Client: The target is a ribosomal protein S18 acetylase RimI-like enzyme from Longispora.

Target sequence: MMIIRDATPEDLPATVDLHVRTWQAAYRGLVPDAYLDAIDPAEWLAVQRGIIGTPGRYRILALIDREIVGFASFGDDREDPTVAEVYAIYVDPARQGHGVGRALMDEAVSRLAGRATRLWCAEGNAATRRFYERYGFVADGATKVFDRDGLSLPTLRYTLPA

Starting minibinder: MSVEELNKLIDFVAEEYAKVENDEDLINAAKLLGAIPINDLNIELHKRVGKIAVKMIEEMKERGLEEEFPEEYKELRKFKRIYEMIKNGP

The predicted pose of the binder on its target:
Amino acid sequence: MMIIRDATPEDLPATVDLHVRTWQAAYRGLVPDAYLDAIDPAEWLAVQRGIIGTPGRYRILALIDREIVGFASFGDDREDPTVAEVYAIYVDPARQGHGVGRALMDEAVSRLAGRATRLWCAEGNAATRRFYERYGFVADGATKVFDRDGLSLPTLRYTLPA
Amino acid sequence: MSVEELNKLIDFVAEEYAKVENDEDLINAAKLLGAIPINDLNIELHKRVGKIAVKMIEEMKERGLEEEFPEEYKELRKFKRIYEMIKNGP
Repeated sequence: MMIIRDATPEDLPATVDLHVRTWQAAYRGLVPDAYLDAIDPAEWLAVQRGIIGTPGRYRILALIDREIVGFASFGDDREDPTVAEVYAIYVDPARQGHGVGRALMDEAVSRLAGRATRLWCAEGNAATRRFYERYGFVADGATKVFDRDGLSLPTLRYTLPA
Repeated sequence: MSVEELNKLIDFVAEEYAKVENDEDLINAAKLLGAIPINDLNIELHKRVGKIAVKMIEEMKERGLEEEFPEEYKELRKFKRIYEMIKNGP
């Protein structure tokens, strides 16, 4: 049975480990291997420790047999707080195809209470774009380049209408 | 450390950076920034530290110091990466 609940500070090491592993798997072939191999989980943990407990920012986990198999982060859109944003959604590759991603998104959308919801997806990540499209998100025409310390990754914005 | 203690520490680093007159002053300010405990910072404190780190990185590059002081530069880049992740994180 799958359980969805809020992350606590004690969950962060395990969720960051999952986050790094799934990110590396998702972006193999889209970003340089050297960038992926240089990811330092301690930095990602520091980020999540800084964010947890911030009003208006949420992280939820999906668990199967007490194992964390996915997570989603969401809250107010970082540029326009009148709408919502899903910042991240990741599922353990070993558990894909079992409805974990949809369950996480359903919970996030439920908590966002029918607000128009935005997200950004790498243009080259065809599988994730299909997931968002099947869920009901529509590419809305906005684009930006995700820039981070030597990485430049084109992204598309999607919107789930209110 | 409490948010109040951390804000005072960041204030001190910012003040030392504002006093920089030469390369040695800049490197000393960078070392102070690098000593800030990353695991104690909340989202707003990470933003404060990261903005300072970005300025110090730019100034180290302008002075040609990044190769001479690689460990100080590496620590500044660590805080910059964390700041970037908070703004545009995965």

Consultant: All the structures and effects discussed here come from a structural model, so they are plausible predictions that remain untested.

Client: The first trial swaps E to R at position 84 and P to Y at position 90 of the binder. What happens?

Consultant: Computed binding goes down. On the binder's fourth helix, R84 trades a hydrogen bond to the target's D149 backbone for a salt bridge with D147. At the binder's tail, Y90 keeps the proline's contact with H19 and gains V47, Q48 and R148, but loses W44. That loss may matter, though neither swap can be blamed alone.

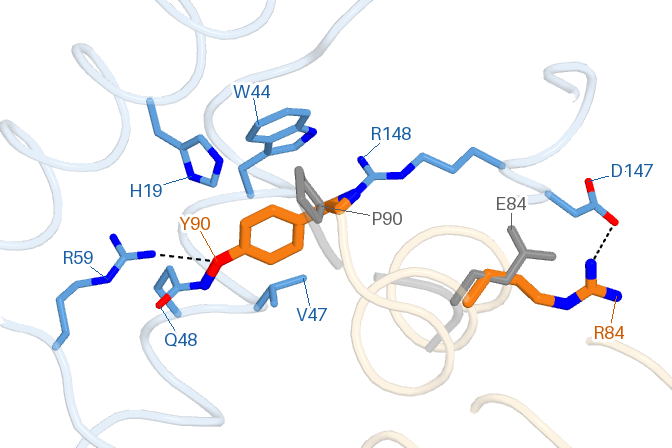
Swaps E to R at position 84 and P to Y at position 90 near target H19, W44 and D147, with old side chains gray, new ones orange and target residues blue. Each close-up shows one of several predicted models, with close polar atoms joined by dashes; the description keeps to bonds found in a majority of the models.

Client: What about I to M at position 43?

Consultant: Predicted affinity is about the same. This third-helix residue stops touching the target's I51, and binder N39 loses its hydrogen bond to target R49. The backbone hydrogen bond to target G50 survives, which may explain the tolerance. The starting design remains the running best.

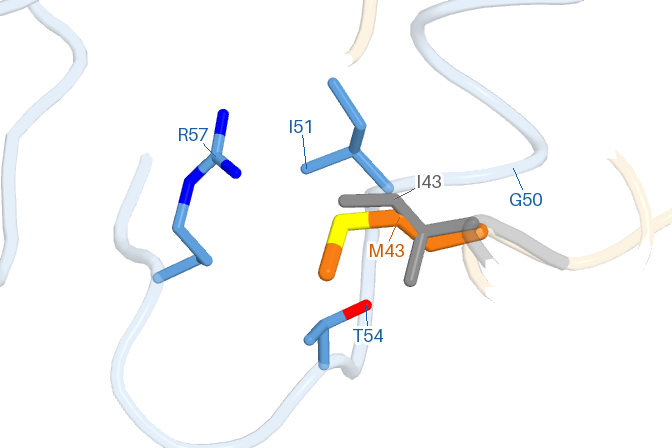
Swap I to M at position 43, beside target G50, I51 and T54.

Client: And I to L at position 38 with R to W at position 81?

Consultant: Computed binding goes down sharply, and the model cannot place the binder reliably. Loop residue I38 had rested against the target's A46, while R81, on the fourth helix, formed salt bridges with its E43 and D149. Tryptophan cannot pair with those acids, a likely cost, though the leucine may contribute.

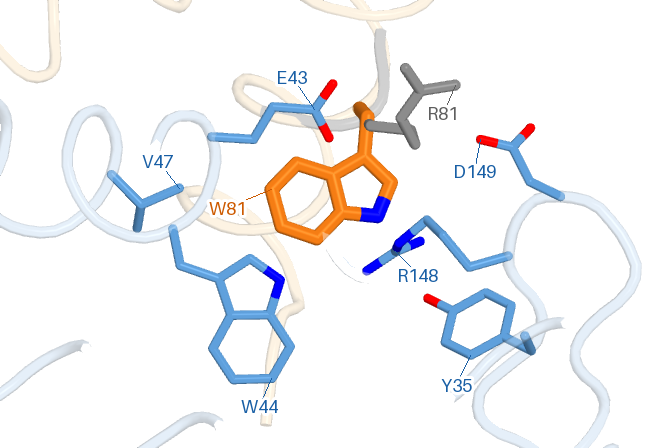
Swap R to W at position 81, among target E43, W44 and D149.

Client: Suppose I to M at position 43 comes with I to M at position 86?

Consultant: Predicted affinity is higher, making this the running best. M43 keeps its backbone bond and touches the target's T54, while binder N39 again loses its bond to R49. On the fourth helix, I86 only grazed target V47 and R78, whereas M86 lies across V47, G50 and I51. Since M43 alone changed little, the gain probably comes from the longer, flexible M86 reaching this nonpolar patch.

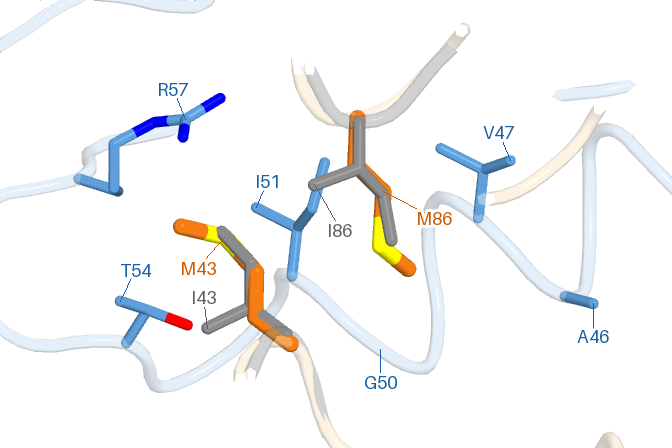
Swaps I to M at position 43 and I to M at position 86, near target V47, G50, I51 and T54.

Client: How does N to F at position 39 fare?

Consultant: Computed binding goes up, and the swap joins the running best. The loop asparagine had hardly met the target. Phenylalanine covers target A42, L45, A46 and R49 and adds a backbone hydrogen bond to R49. Small alanines plausibly leave room for a ring to lie against this helix. Binder I38 also settles against A46, and E84 against R148.

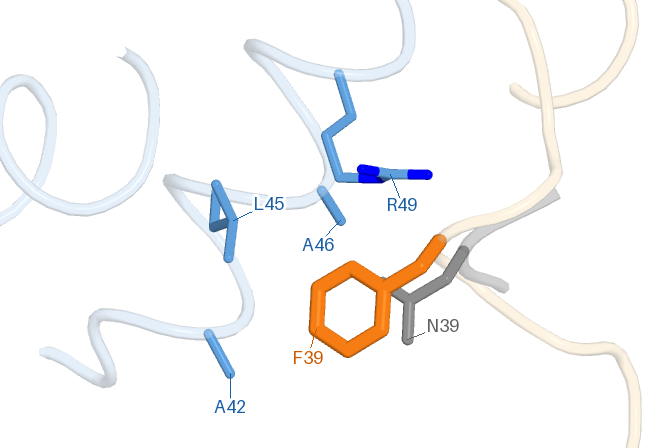
Swap N to F at position 39, against target A42, L45, A46 and R49.

Client: What does M to E at position 85 do?

Consultant: Predicted affinity is much lower. From the fourth helix, M85 nestled among the target's E43, W44, V47 and R148. Glutamate forms a salt bridge with R148, but the binder shifts, moving this residue toward I51 and pulling F39 off L45 and A46. A shorter, acidic side chain probably suits neither the greasy surface nor the neighboring E43.

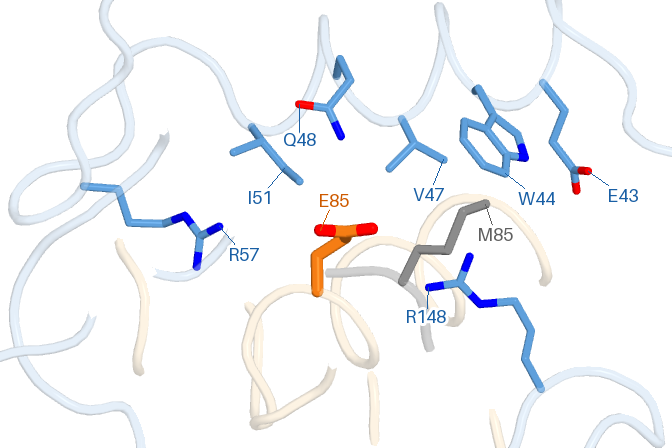
Swap M to E at position 85, with target E43, W44, V47, I51 and R148.

Client: Take R to F at position 81 and E to M at position 84.

Consultant: That pair sends computed binding far down. F81 touches the target's E43 and W44 but cannot replace the salt bridges to E43 and D149. M84 gives up the glutamate's contact with R148 and finds no lasting partner. Binder M85 also leaves E43, and P90 leaves W44. I suspect the missing positive charge, though the swaps are not separated.

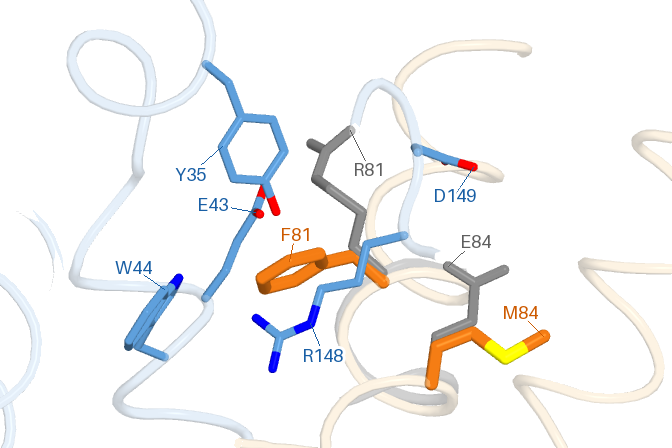
Swaps R to F at position 81 and E to M at position 84, near target E43, W44, R148 and D149.

Client: And I to L at position 82 with M to P at position 86?

Consultant: Predicted affinity is far lower, with no dependable binding arrangement. Binder I82 had leaned on the target's E43 and V47, and M86 on V47, G50 and I51. Both sit in the fourth helix, which proline could disrupt because it lacks a backbone NH. The leucine's share is unknown.

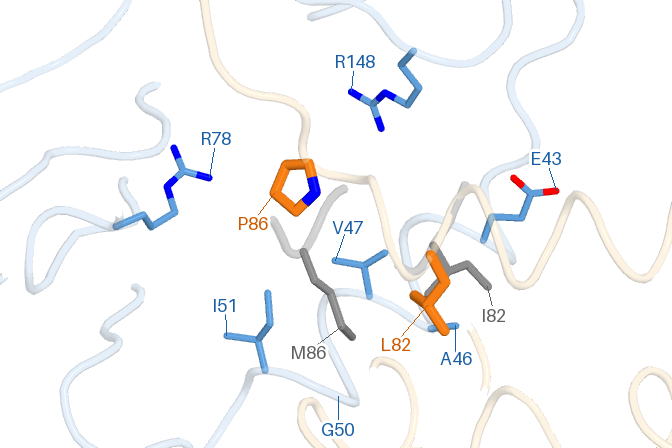
Swaps I to L at position 82 and M to P at position 86, laid onto the earlier design's pose near target E43, V47, G50 and I51.

Client: What about M to R at position 85?

Consultant: Computed binding holds roughly steady, so the running best keeps methionine. Arginine loses the target's E43 but still touches W44, V47 and R148, despite sharing R148's charge. Binder P90 moves from W23 and W44 to F146. Arginine's long hydrocarbon stem may stand in for methionine in a way glutamate's cannot.

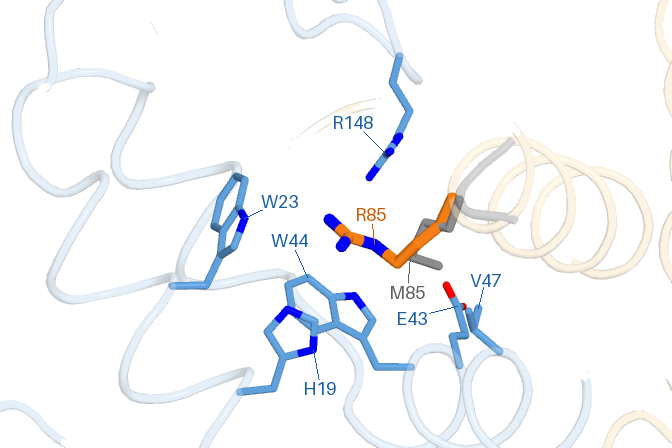
Swap M to R at position 85, beside target W44, V47 and R148.

Client: How about F to W at position 39?

Consultant: Here predicted affinity is lower. Tryptophan meets the same target residues, A42, L45, A46 and R49, and keeps the backbone hydrogen bond. The contacts do not explain the decline, although the larger ring may fit less comfortably.

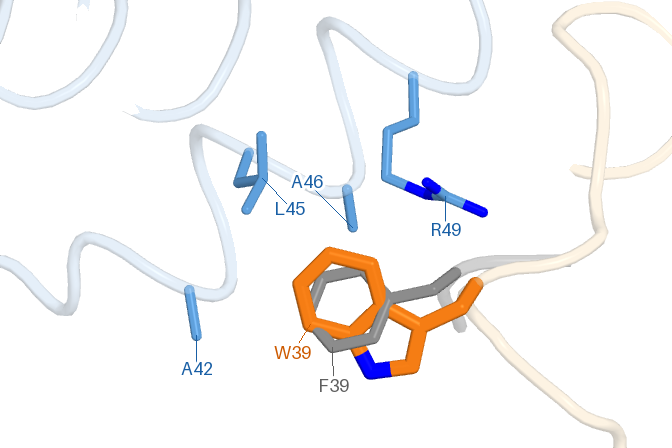
Swap F to W at position 39, against target A42, L45, A46 and R49.

Client: What comes of G to Y at position 50 of the binder?

Consultant: Computed binding goes up, and Y50 enters the running best. Neither residue makes lasting contact with the target from this spot on the third helix. Elsewhere, binder G89 and P90 gain backbone hydrogen bonds to target R148, while E84 stops packing against it. Replacing flexible glycine might steady the helix, but that is an inference about an indirect effect.

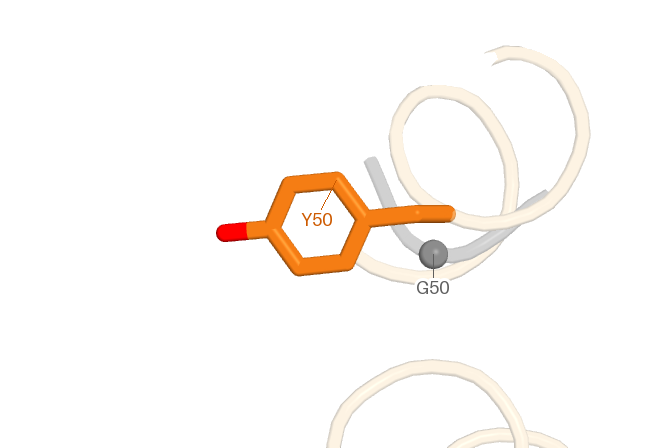
Swap G to Y at position 50, with no target residue close enough to be drawn.

Client: And P to K at position 90?

Consultant: Predicted affinity is essentially unchanged, and proline stays. It had sat against the target's H19, W23 and W44, with a backbone bond to R148. Lysine instead hydrogen-bonds to target H19, Y90 and W120 and rests against W120. Binder E84 and G89 lose their bonds to R148, while G89 gains one to R78. The new contacts may offset the old.

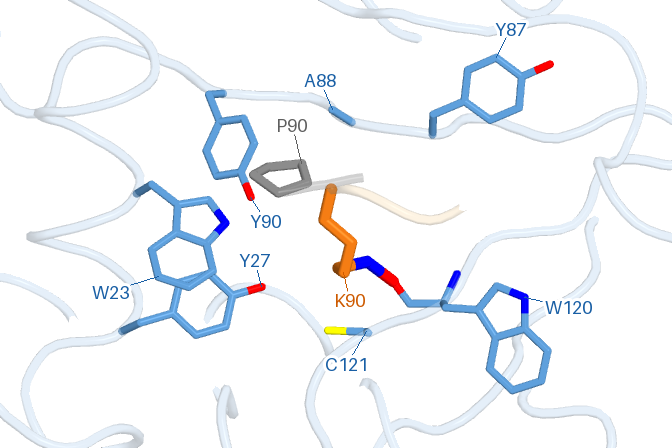
Swap P to K at position 90, with the old binder laid onto the new pose near target W23, Y90 and W120.

Client: What happens with I to P at position 82?

Consultant: Computed binding goes down steeply, and no trustworthy placement emerges. The isoleucine had lain against the target's E43 and V47. Proline removes that side chain and probably distorts the helix carrying binder R81, M85 and M86.

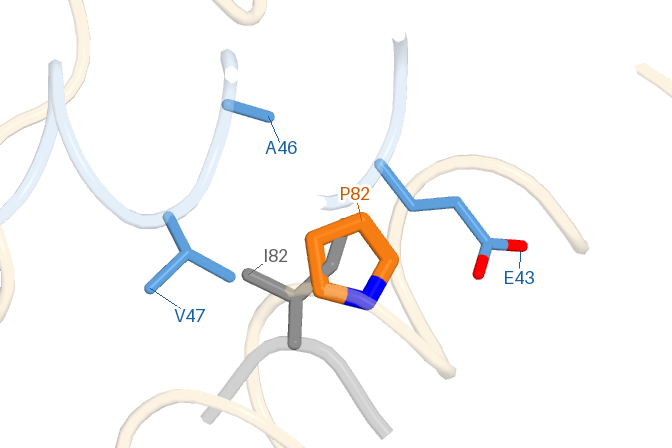
Swap I to P at position 82, near target E43, A46 and V47.

Client: And R to A at position 77?

Consultant: There is little change in predicted affinity, so the running best keeps R77. Alanine loses this fourth-helix residue's salt bridge to the target's D149 and makes no steady contact. The bridge seems dispensable, perhaps because binder R81 also pairs with D149.

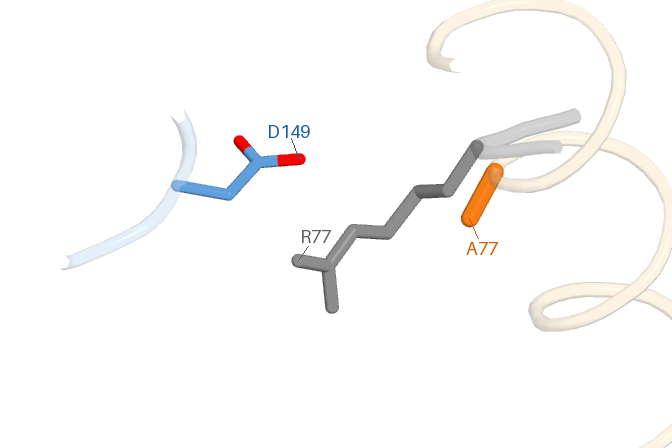
Swap R to A at position 77, near target D149.

Client: What about N to L at position 42 with P to D at position 90?

Consultant: Predicted affinity is much lower. In the binder's loop, L42 rests on the target's G50, which asparagine only brushed. D90 keeps H19 and forms a salt bridge with R148, but leaves W23 and W44, and binder E84 and G89 lose their backbone bonds to R148. Aspartate may suit this aromatic patch poorly, but the leucine could also be responsible.

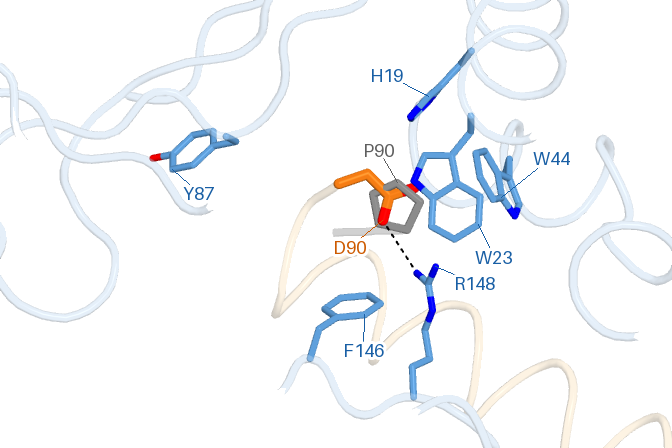
Swap P to D at position 90, with the old binder laid onto the new pose near target H19, W23, W44 and R148.

Client: How does R to L at position 81 fare?

Consultant: Computed binding goes down a long way, and the binder's position becomes uncertain. Leucine cannot form arginine's salt bridges to the target's E43 and D149. This lone swap supports the idea that losing the charge also hurt the tryptophan and phenylalanine variants.

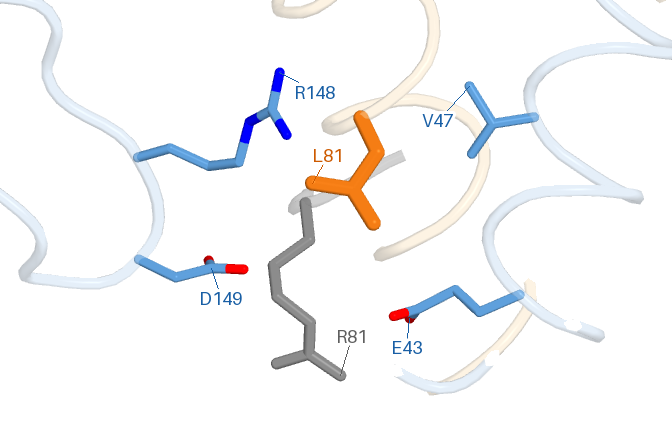
Swap R to L at position 81, near target E43 and D149.

Client: And F to W at position 39 with E to D at position 84?

Consultant: Predicted affinity is lower. W39 keeps phenylalanine's contacts, while the shorter D84 touches the target's R148 without the earlier backbone bond. Binder G89 and P90 also lose their bonds to R148, and P90 leaves H19. Tryptophan alone already lowered computed binding, so aspartate's effect is unclear.

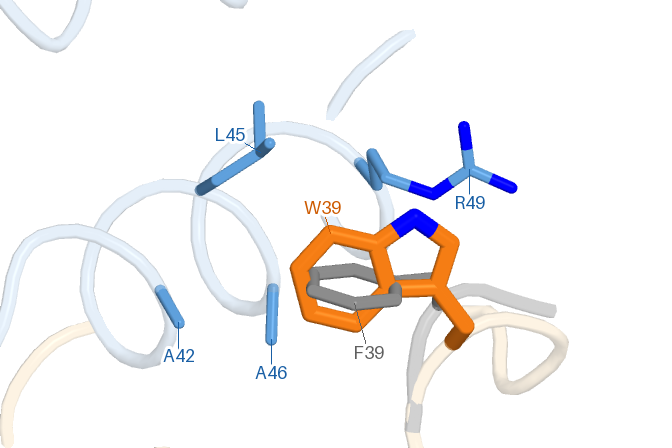
Swap F to W at position 39, beside target A42, L45, A46 and R49.

Client: Which design comes out best overall?

Consultant: It combines N to F at position 39, I to M at position 43, G to Y at position 50 and I to M at position 86. Its predicted affinity is far higher than the starting design's, and its interface is modelled with confidence.

Final sequence: MSVEELNKLIDFVAEEYAKVENDEDLINAAKLLGAIPIFDLNMELHKRVYKIAVKMIEEMKERGLEEEFPEEYKELRKFKRIYEMMKNGP

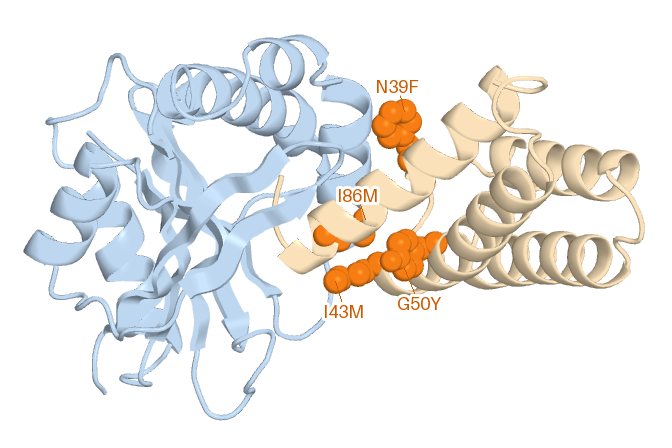
The whole final complex, with the target pale blue, the binder pale orange and side chains that differ from the start as orange spheres.

Client: So what does this target want from a binder?

Consultant: The predictions favor nonpolar cover along the target helix from A42 to I51, with a positive charge beside it. On the binder, that means phenylalanine at 39 over A42, L45 and A46, isoleucine at 82 against V47, and methionine at 86 across V47, G50 and I51. Arginine at 81 bridges target E43 and D149, and position 85 suits a long side chain, methionine or arginine, against W44 and V47.

Binder positions 43 and 77 look more forgiving, 90 accepts proline or lysine, and tyrosine is preferred to glycine at 50 despite making no steady contact. The predictions argue against hydrophobic replacements at 81, glutamate at 85, tryptophan at 39 and proline within the fourth helix.